# Fitting a minibinder to an SDR oxidoreductase

A lone phenylalanine sits on a strand amid the helices of this site on an SDR family NAD(P)-dependent oxidoreductase from Hyphomicrobiales. The binder here has 64 residues. Nothing was made or assayed, so all structures and binding effects are predictions.

Target sequence: PAVPALPTRMSSLPWNDVMAINVTANFQLIRCMDPLLRQSDAGRAVFVTSGVAHKASAYLGPYAASKAALDALVRSWANETANTALRVNLFSPGPIRTRMRAQVFPGEDPMTLDTPDMAAEFIVPMCSPEWTETGKLYDYKARTLRTFQPPA

Starting binder: MKKYEIEVDGEARALILLPPPDKDGEILVRVRFRPPPELSDLFSSVIKKLREKYGDDFLLEFYD

Computed backbone of the complex, before any changes:
Amino acid sequence: PAVPALPTRMSSLPWNDVMAINVTANFQLIRCMDPLLRQSDAGRAVFVTSGVAHKASAYLGPYAASKAALDALVRSWANETANTALRVNLFSPGPIRTRMRAQVFPGEDPMTLDTPDMAAEFIVPMCSPEWTETGKLYDYKARTLRTFQPPA
Amino acid sequence: MKKYEIEVDGEARALILLPPPDKDGEILVRVRFRPPPELSDLFSSVIKKLREKYGDDFLLEFYD
């Protein structure tokens, strides 16, 4: 059986709150950070998104829309900065053993989930000067670095 | 060394991880934001590991 989809608490927020939190705040952060990161010979940014953005799971429309918008903002930024040293990417953790998840899904056995420490091991290299990919999505559940594809 | 402190109003729902500036430590960026509750544990783990690897040259603060 499938592990319940993130998001949990975020999926119950009103539309305006979800869009402000997941989209507007990150756009403002991109604007503020772009000139500073360009001053580094190895600027790196990683944004946390969700597989729901592309699965478009039923009953998660506002959340799915917000994460798809975040994906698009980061991809656009990556395209704008591709000829610089700046590398910007997305990370999708999938279900992991967080305190918030335990509250939302009290019947779930947490030992079936990877820990935050395990997931963090895969984010840290994306922050390093040696990381060369940009505009990509690391799908932690699948352990795969993915390239966004245009629709068929 | 140039130091910039940036405070993001409200809760950021994405993790932006900034390695320290590599040009002889001339730019140190501090970003202050409140981690989203569903990502607080992940952000804490990542920050701990980055500090172990890069020391205090990489600064990121959370608001609770």
């Amino acid at each position: 059986p499938a592990v319940p989809a993130l998001p949990t608490r975020m999926s119950s927020l009103p539309w305006n709150d979800v869009m402000a939190i997941n989209v507007t705040a990150n756009f403002q952060l991109i604007r503020c950070m772009d000139p500073l990161l360009r001053q580094s010979d190895a600027g790196r940014a990683v944004f946390v998104t969700s597989g729901v953005a592309h699965k478009a799971s039923a009953y998660l429309g506002p959340y799915a829309a917000s994460k798809a918008a975040l994906d698009a903002l980061v991809r656009s930024w990556a395209n704008e900065t591709a000829n610089t040293a700046l590398r910007v990417n997305l990370f999708s953790p999938g279900p992991i053993r967080t305190r918030m998840r335990a509250q939302v899904f009290p019947g779930e056995d947490p030992m079936t989930l990877d820990t935050p420490d395990m997931a963090a091991e895969f984010i840290v290299p994306m922050c390093s000067p040696e990381w060369t990919e940009t505009g990509k999505l690391y799908d932690y559940k699948a352990r795969t670095l993915r390239t966004f594809q245009p629709p068929a | 060394m140039k130091k910039y402190e940036i405070e993001v109003d409200g809760e950021a729902r994405a993790l932006i991880l900034l390695p320290p500036p590599d040009k002889d430590g001339e730019i140190l960026v501090r970003v202050r934001f409140r981690p989203p509750p569903e990502l607080s544990d992940l952000f804490s783990s990542v920050i701990k590991k980055l500090r172990e690897k890069y020391g205090d040259d990489f600064l990121l603060e959370f608001y609770d």

Each step modifies the best design so far. Residues are the binder's unless marked as the target's.

## Leu15 to Gln, Leu18 to Asn

What happens when two leucines turn polar? Predicted affinity decreases, and no reliable pose emerges. Leu15, on strand 2, only grazed target Val46, while Leu18, in the following loop, rested against target Leu37. Amides probably suit these oily neighbors poorly.

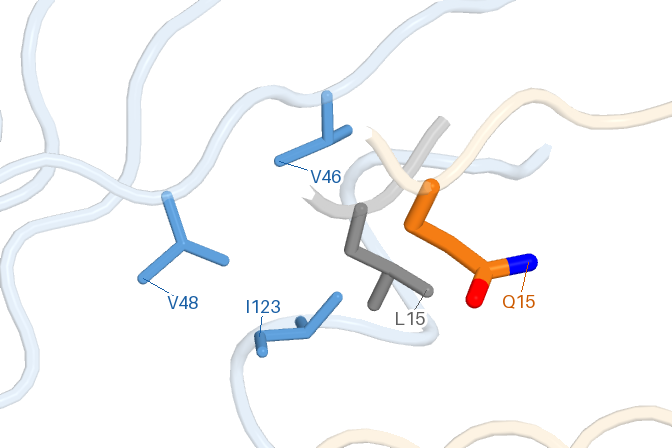
Leu15 to Gln near target Val46, Val48 and Ile123, with the old side chain gray, the new orange and the target blue. Only one of the repeated predictions is pictured each time, with dashes for its possible hydrogen bonds; the text goes by what most predictions agree on, which may be fewer bonds.

## Glu11 to Ile, Leu17 to Tyr, Ser45 to Gly

How does this trio fare? It is predicted to diminish binding, leaving the pose uncertain. Loop residue Glu11 had little contact, and Leu17 on strand 2 touched target Cys127. Glycine removes Ser45's hydrogen bond to target Asp117 and may loosen helix 1.

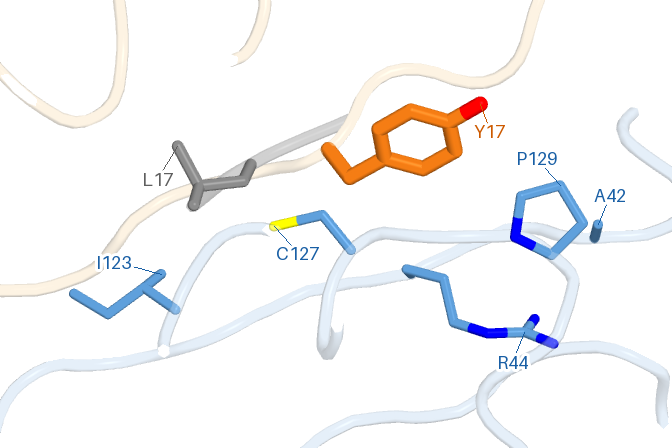
Leu17 to Tyr near target Arg44, Cys127 and Pro129.

## Arg13 to Met, Phe43 to Met, Lys49 to Pro

What follows from two methionines and a proline? The set is predicted to be neutral, and is not kept. In helix 1, Met43 loses contact with target Val48, and Pro49 gives up the salt bridge to target Glu121. Loop residue Met13 gains backbone hydrogen bonds to target Ile21 and Asn26, perhaps compensating.

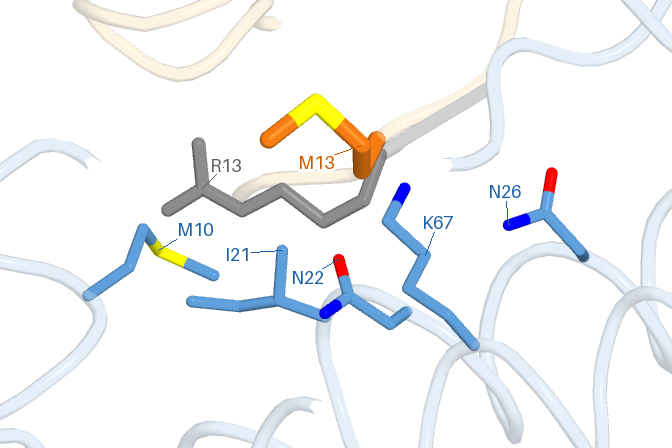
Arg13 to Met near target Ile21, Asn22 and Asn26.

## Leu15 to Val, Leu42 to Gln, Tyr54 to Ala

What do two smaller side chains and an amide do? They are predicted to destabilize the complex greatly, and no dependable pose remains. Leu15 and Tyr54 hardly met the target, but Leu42 in helix 1 nestled among target Ile96, Ala119, Ala120 and Ile123. Polarity in that hydrophobic patch is the likeliest cause.

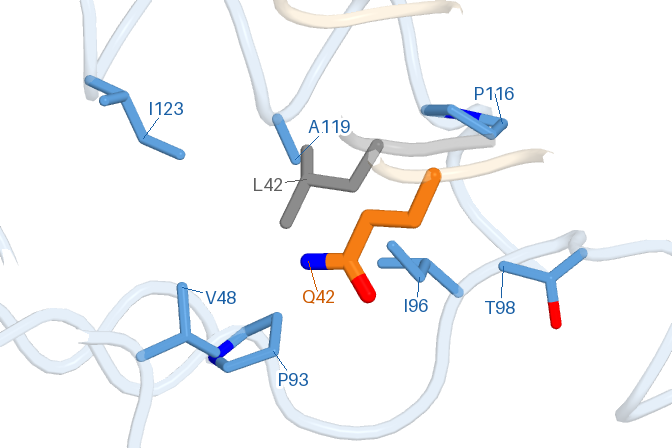
Leu42 to Gln, laid onto the earlier pose, near target Ile96, Ala119 and Ile123.

## Leu39 to Ile, Leu42 to Glu

And with an isomer at 39 and a charge at 42? Predicted affinity decreases steeply, without a credible pose. Loop residue Leu39 lay against target Val48, and isoleucine preserves its chemistry. Burying a carboxylate at 42 seems costlier, though neither substitution is tried alone.

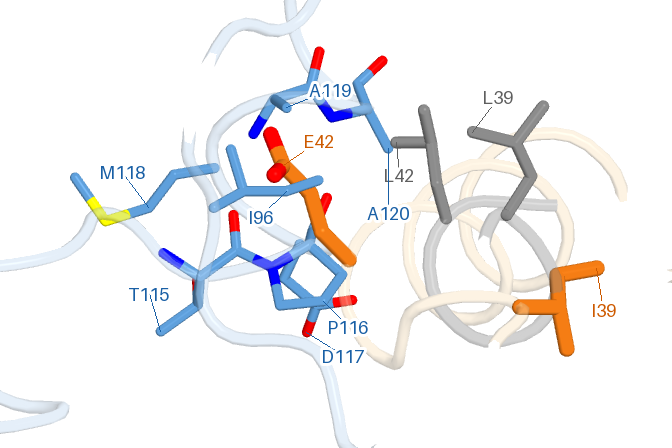
Leu42 to Glu and Leu39 to Ile, laid onto the earlier pose, near target Ile96, Ala119 and Ala120.

## Pro20 to His, Asp41 to Glu

What comes of a loop histidine and a longer acid? The pair is predicted to boost binding and is carried forward. His20 reaches target Ala42. Glu41, in helix 1, loses the salt bridge to target Arg99 but still hydrogen-bonds to its backbone. Added packing elsewhere, including Leu15 against target Ile123, may outweigh the loss.

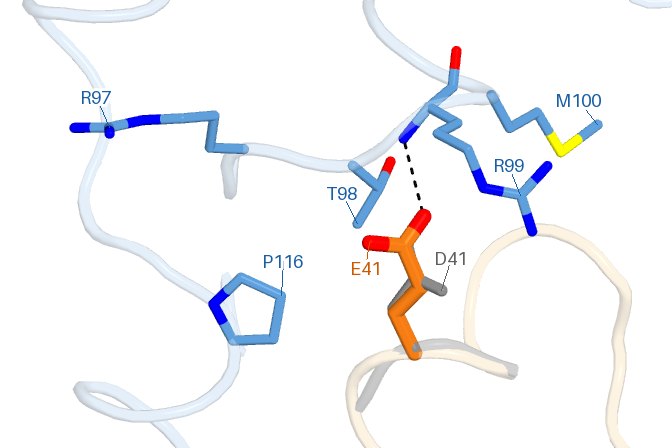
Asp41 to Glu near target Thr98, Arg99 and Pro116.

## Ala12 to Val, Leu15 to Phe, Tyr63 to Lys

How do two larger hydrophobes and a lysine perform? They are predicted to be advantageous, and all are kept. Loop residue Val12 meets target Leu29, which alanine only brushed. Phe15 retains the backbone pairing with target Val46 and contact with target Ile123, and adds target Val48. Position 63 stays off the interface, so fuller nonpolar packing plausibly explains the gain.

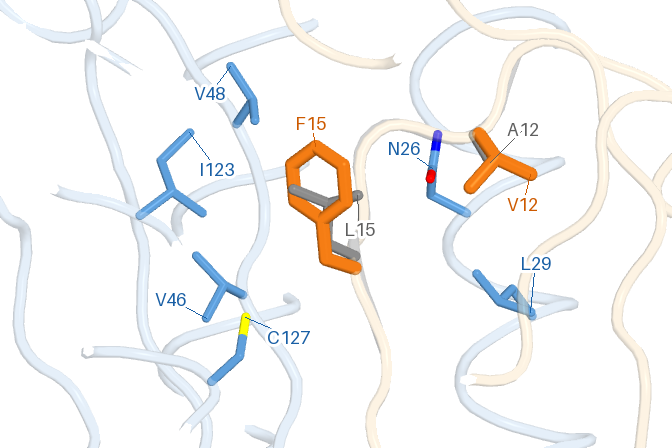
Leu15 to Phe and Ala12 to Val near target Leu29, Val48 and Ile123.

## Val12 to Gln, Val46 to Met, Lys49 to Arg

What if three side chains lengthen? The result is predicted to be severely deleterious, with no trustworthy pose. Gln12 brings polarity to a spot facing target Leu29. In helix 1, Val46 fitted against target Ala120 and Ile123, where methionine may be crowded. Arginine preserves the charge that paired Lys49 with target Asp117 and Glu121.

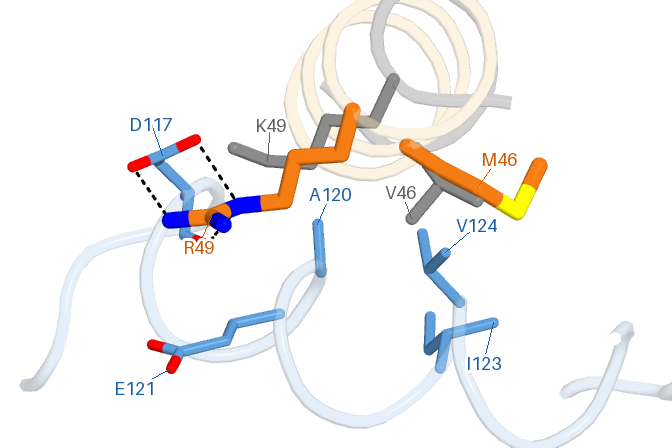
Lys49 to Arg and Val46 to Met near target Asp117, Ala120, Glu121 and Ile123.

## Leu17 to His, Leu18 to Asp, Glu26 to Lys

Where do these polar replacements lead? Predicted affinity decreases sharply. His17 loses the backbone pairing with target Arg44, and Asp18 abandons target Leu36 and Leu37. Position 26 makes no lasting contact either way, which suggests the damage lies around the end of strand 2.

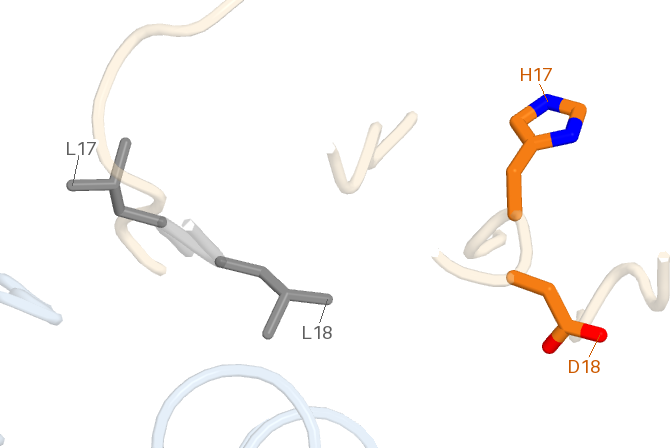
Leu17 to His and Leu18 to Asp, with the old binder laid onto the new pose and no target residue near enough to draw.

## Val46 to Phe, Leu50 to Trp

How does helix 1 respond to two aromatics? They are predicted to be highly damaging, and the pose becomes unreliable. Val46 contacted target Ala120 and Ile123, while Leu50 contacted target Val124 and Cys127. The rings are hydrophobic but probably too bulky between these helices.

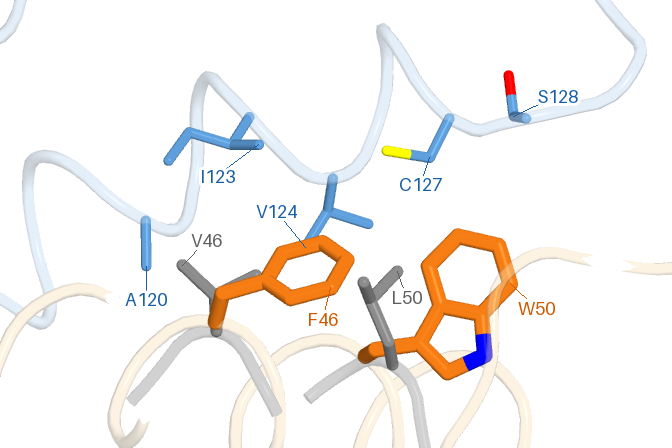
Val46 to Phe and Leu50 to Trp near target Ala120, Ile123, Val124 and Cys127.

## Phe15 to Leu, Val31 to Glu, Glu38 to Met

What results from restoring a leucine, adding one acid and removing another? This is predicted to diminish binding drastically, leaving no convincing pose. Leu15 worked in earlier designs, so suspicion falls on the others. Met38 cannot form the loop's salt bridge to target Arg9, and Glu31 puts charge on strand 3 near target Leu29 and Met33.

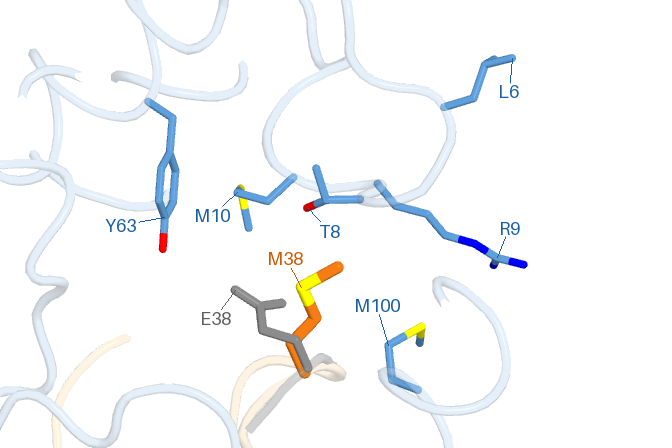
Glu38 to Met near target Leu6 and Arg9.

## Glu5 to Asp, Arg13 to Gln

What about a shorter acid and an uncharged position 13? Predicted affinity increases, and both are retained. Position 5, on strand 1, has no stable target contact. Arg13 sat near the like charge of target Lys67, whereas Gln13 hydrogen-bonds to it while keeping backbone bonds to target Asn26 and Val48. Relief of repulsion may contribute.

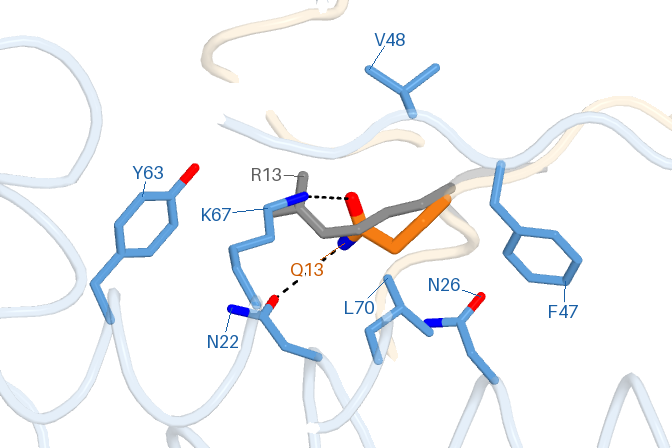
Arg13 to Gln near target Asn26, Val48 and Lys67.

## Gln13 to Leu, Glu41 to Pro

What happens when both turn nonpolar? The pair is predicted to destabilize the complex. Leu13 cannot hydrogen-bond to target Asn22 and Lys67, and Pro41 loses the bond to target Arg99's backbone. Nearby Glu11 also loses its backbone bonds, so a thinner polar network is a reasonable explanation.

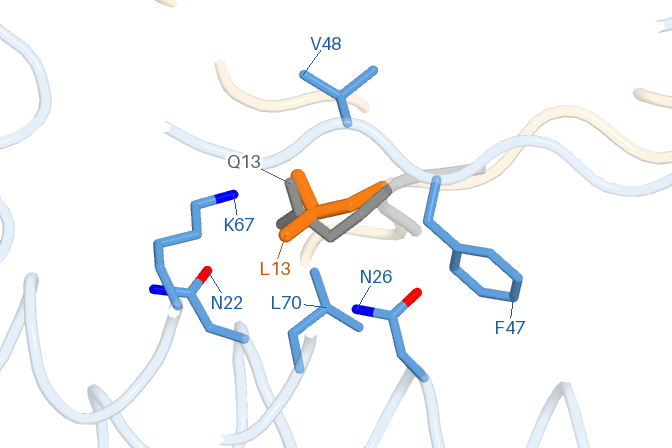
Gln13 to Leu near target Asn22, Asn26 and Lys67.

## Gln13 to Arg, Leu17 to Phe, Leu60 to Met

How does arginine fare with two hydrophobic swaps? The combination is predicted to be beneficial and becomes the best design so far. Arg13 packs against target Lys67 and Leu70 but gives up glutamine's side-chain hydrogen bonds and restores the like-charge pairing. Phe17 keeps the backbone bond to target Arg44, Pro19 takes over its contact with target Pro129, and Met60 stays off the interface. These contacts do not readily explain the gain.

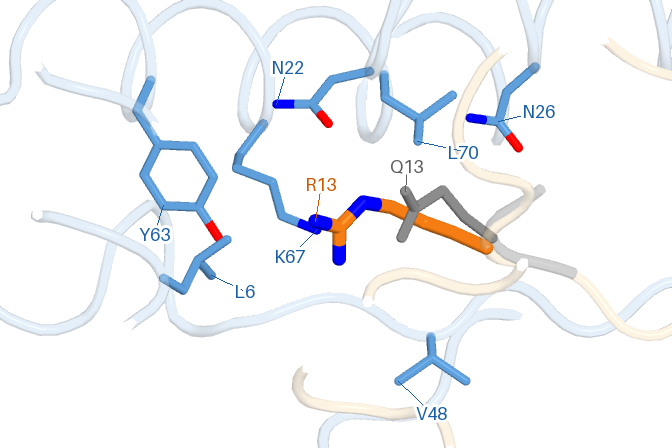
Gln13 to Arg near target Asn22, Lys67 and Leu70.

## Ile6 to Val, Glu26 to Lys, Asp57 to Asn

What follows from trimming strand 1 and replacing two loop acids? Predicted affinity decreases. Val6 still touches target Cys32, and positions 26 and 57 lack steady contacts before and after. Leu18 slips off target Leu36, but the cause is unclear.

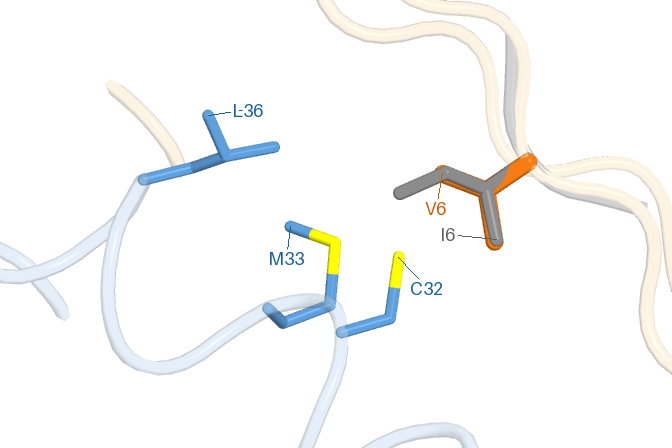
Ile6 to Val near target Cys32, Met33 and Leu36.

## Glu11 to Lys, Val12 to Gly, Leu39 to Phe

What do these three loop substitutions bring? They are predicted to be very damaging, and the pose shifts. Lys11 loses the salt bridge to target Arg9, Gly12 leaves target Leu29, and the backbone bonds of positions 11 and 13 disappear. Phe39 keeps target Val48 and adds target Pro93, so the loop before strand 2 looks responsible.

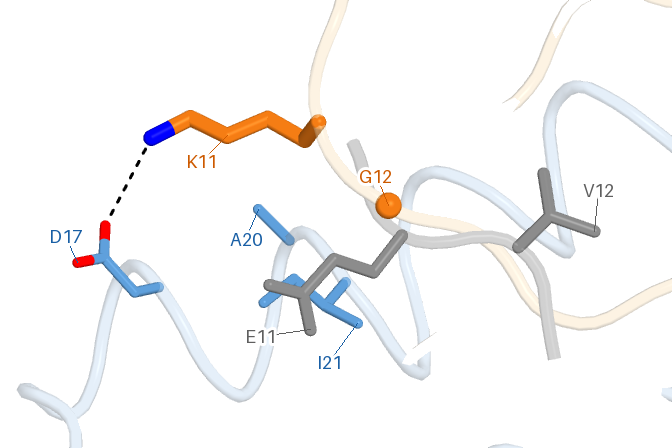
Glu11 to Lys and Val12 to Gly, with the old binder laid onto the new pose, near target Asp17, Ala20 and Ile21.

## The resulting design

The best design combines Asp5, Val12, Phe15, Phe17, His20, Glu41, Met60 and Lys63, with Arg13 restored. It is predicted to bind far better than the start, with a confidently modelled interface.

Final binder: MKKYDIEVDGEVRAFIFLPHPDKDGEILVRVRFRPPPELSELFSSVIKKLREKYGDDFLMEFKD

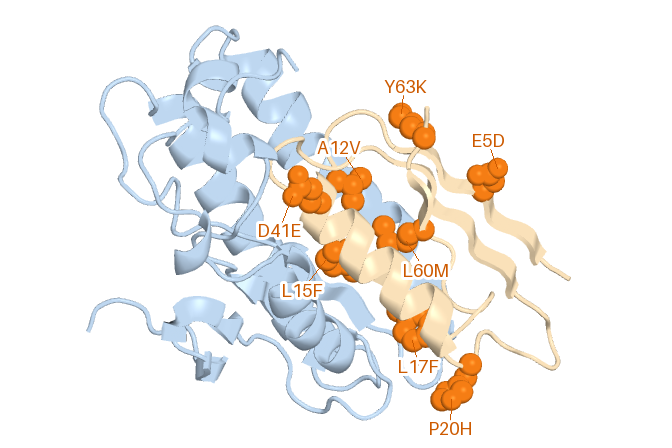
The final complex, with the target pale blue, the binder pale orange and side chains differing from the start as orange spheres.

## What this target wants

The predictions favor a binder whose backbone at 13, 15 and 17 pairs with target Val48, Val46 and Arg44. Around that strand they favor hydrophobes: Val12 against target Leu29, Phe15 against target Val48 and Ile123, and Leu18 against target Leu36 and Leu37. Helix 1 does best with moderate aliphatic side chains at 42, 46 and 50.

At the edges, they favor acids at 11 and 38 for target Arg9, hydrogen-bonding side chains at 41 and 45, and arginine or glutamine at 13. Because substitutions always came in groups, these preferences are inferences. The computed outcomes argue against polar residues at 12, 18 and 42, extra bulk at 46 and 50, and removing the acids beside target Arg9.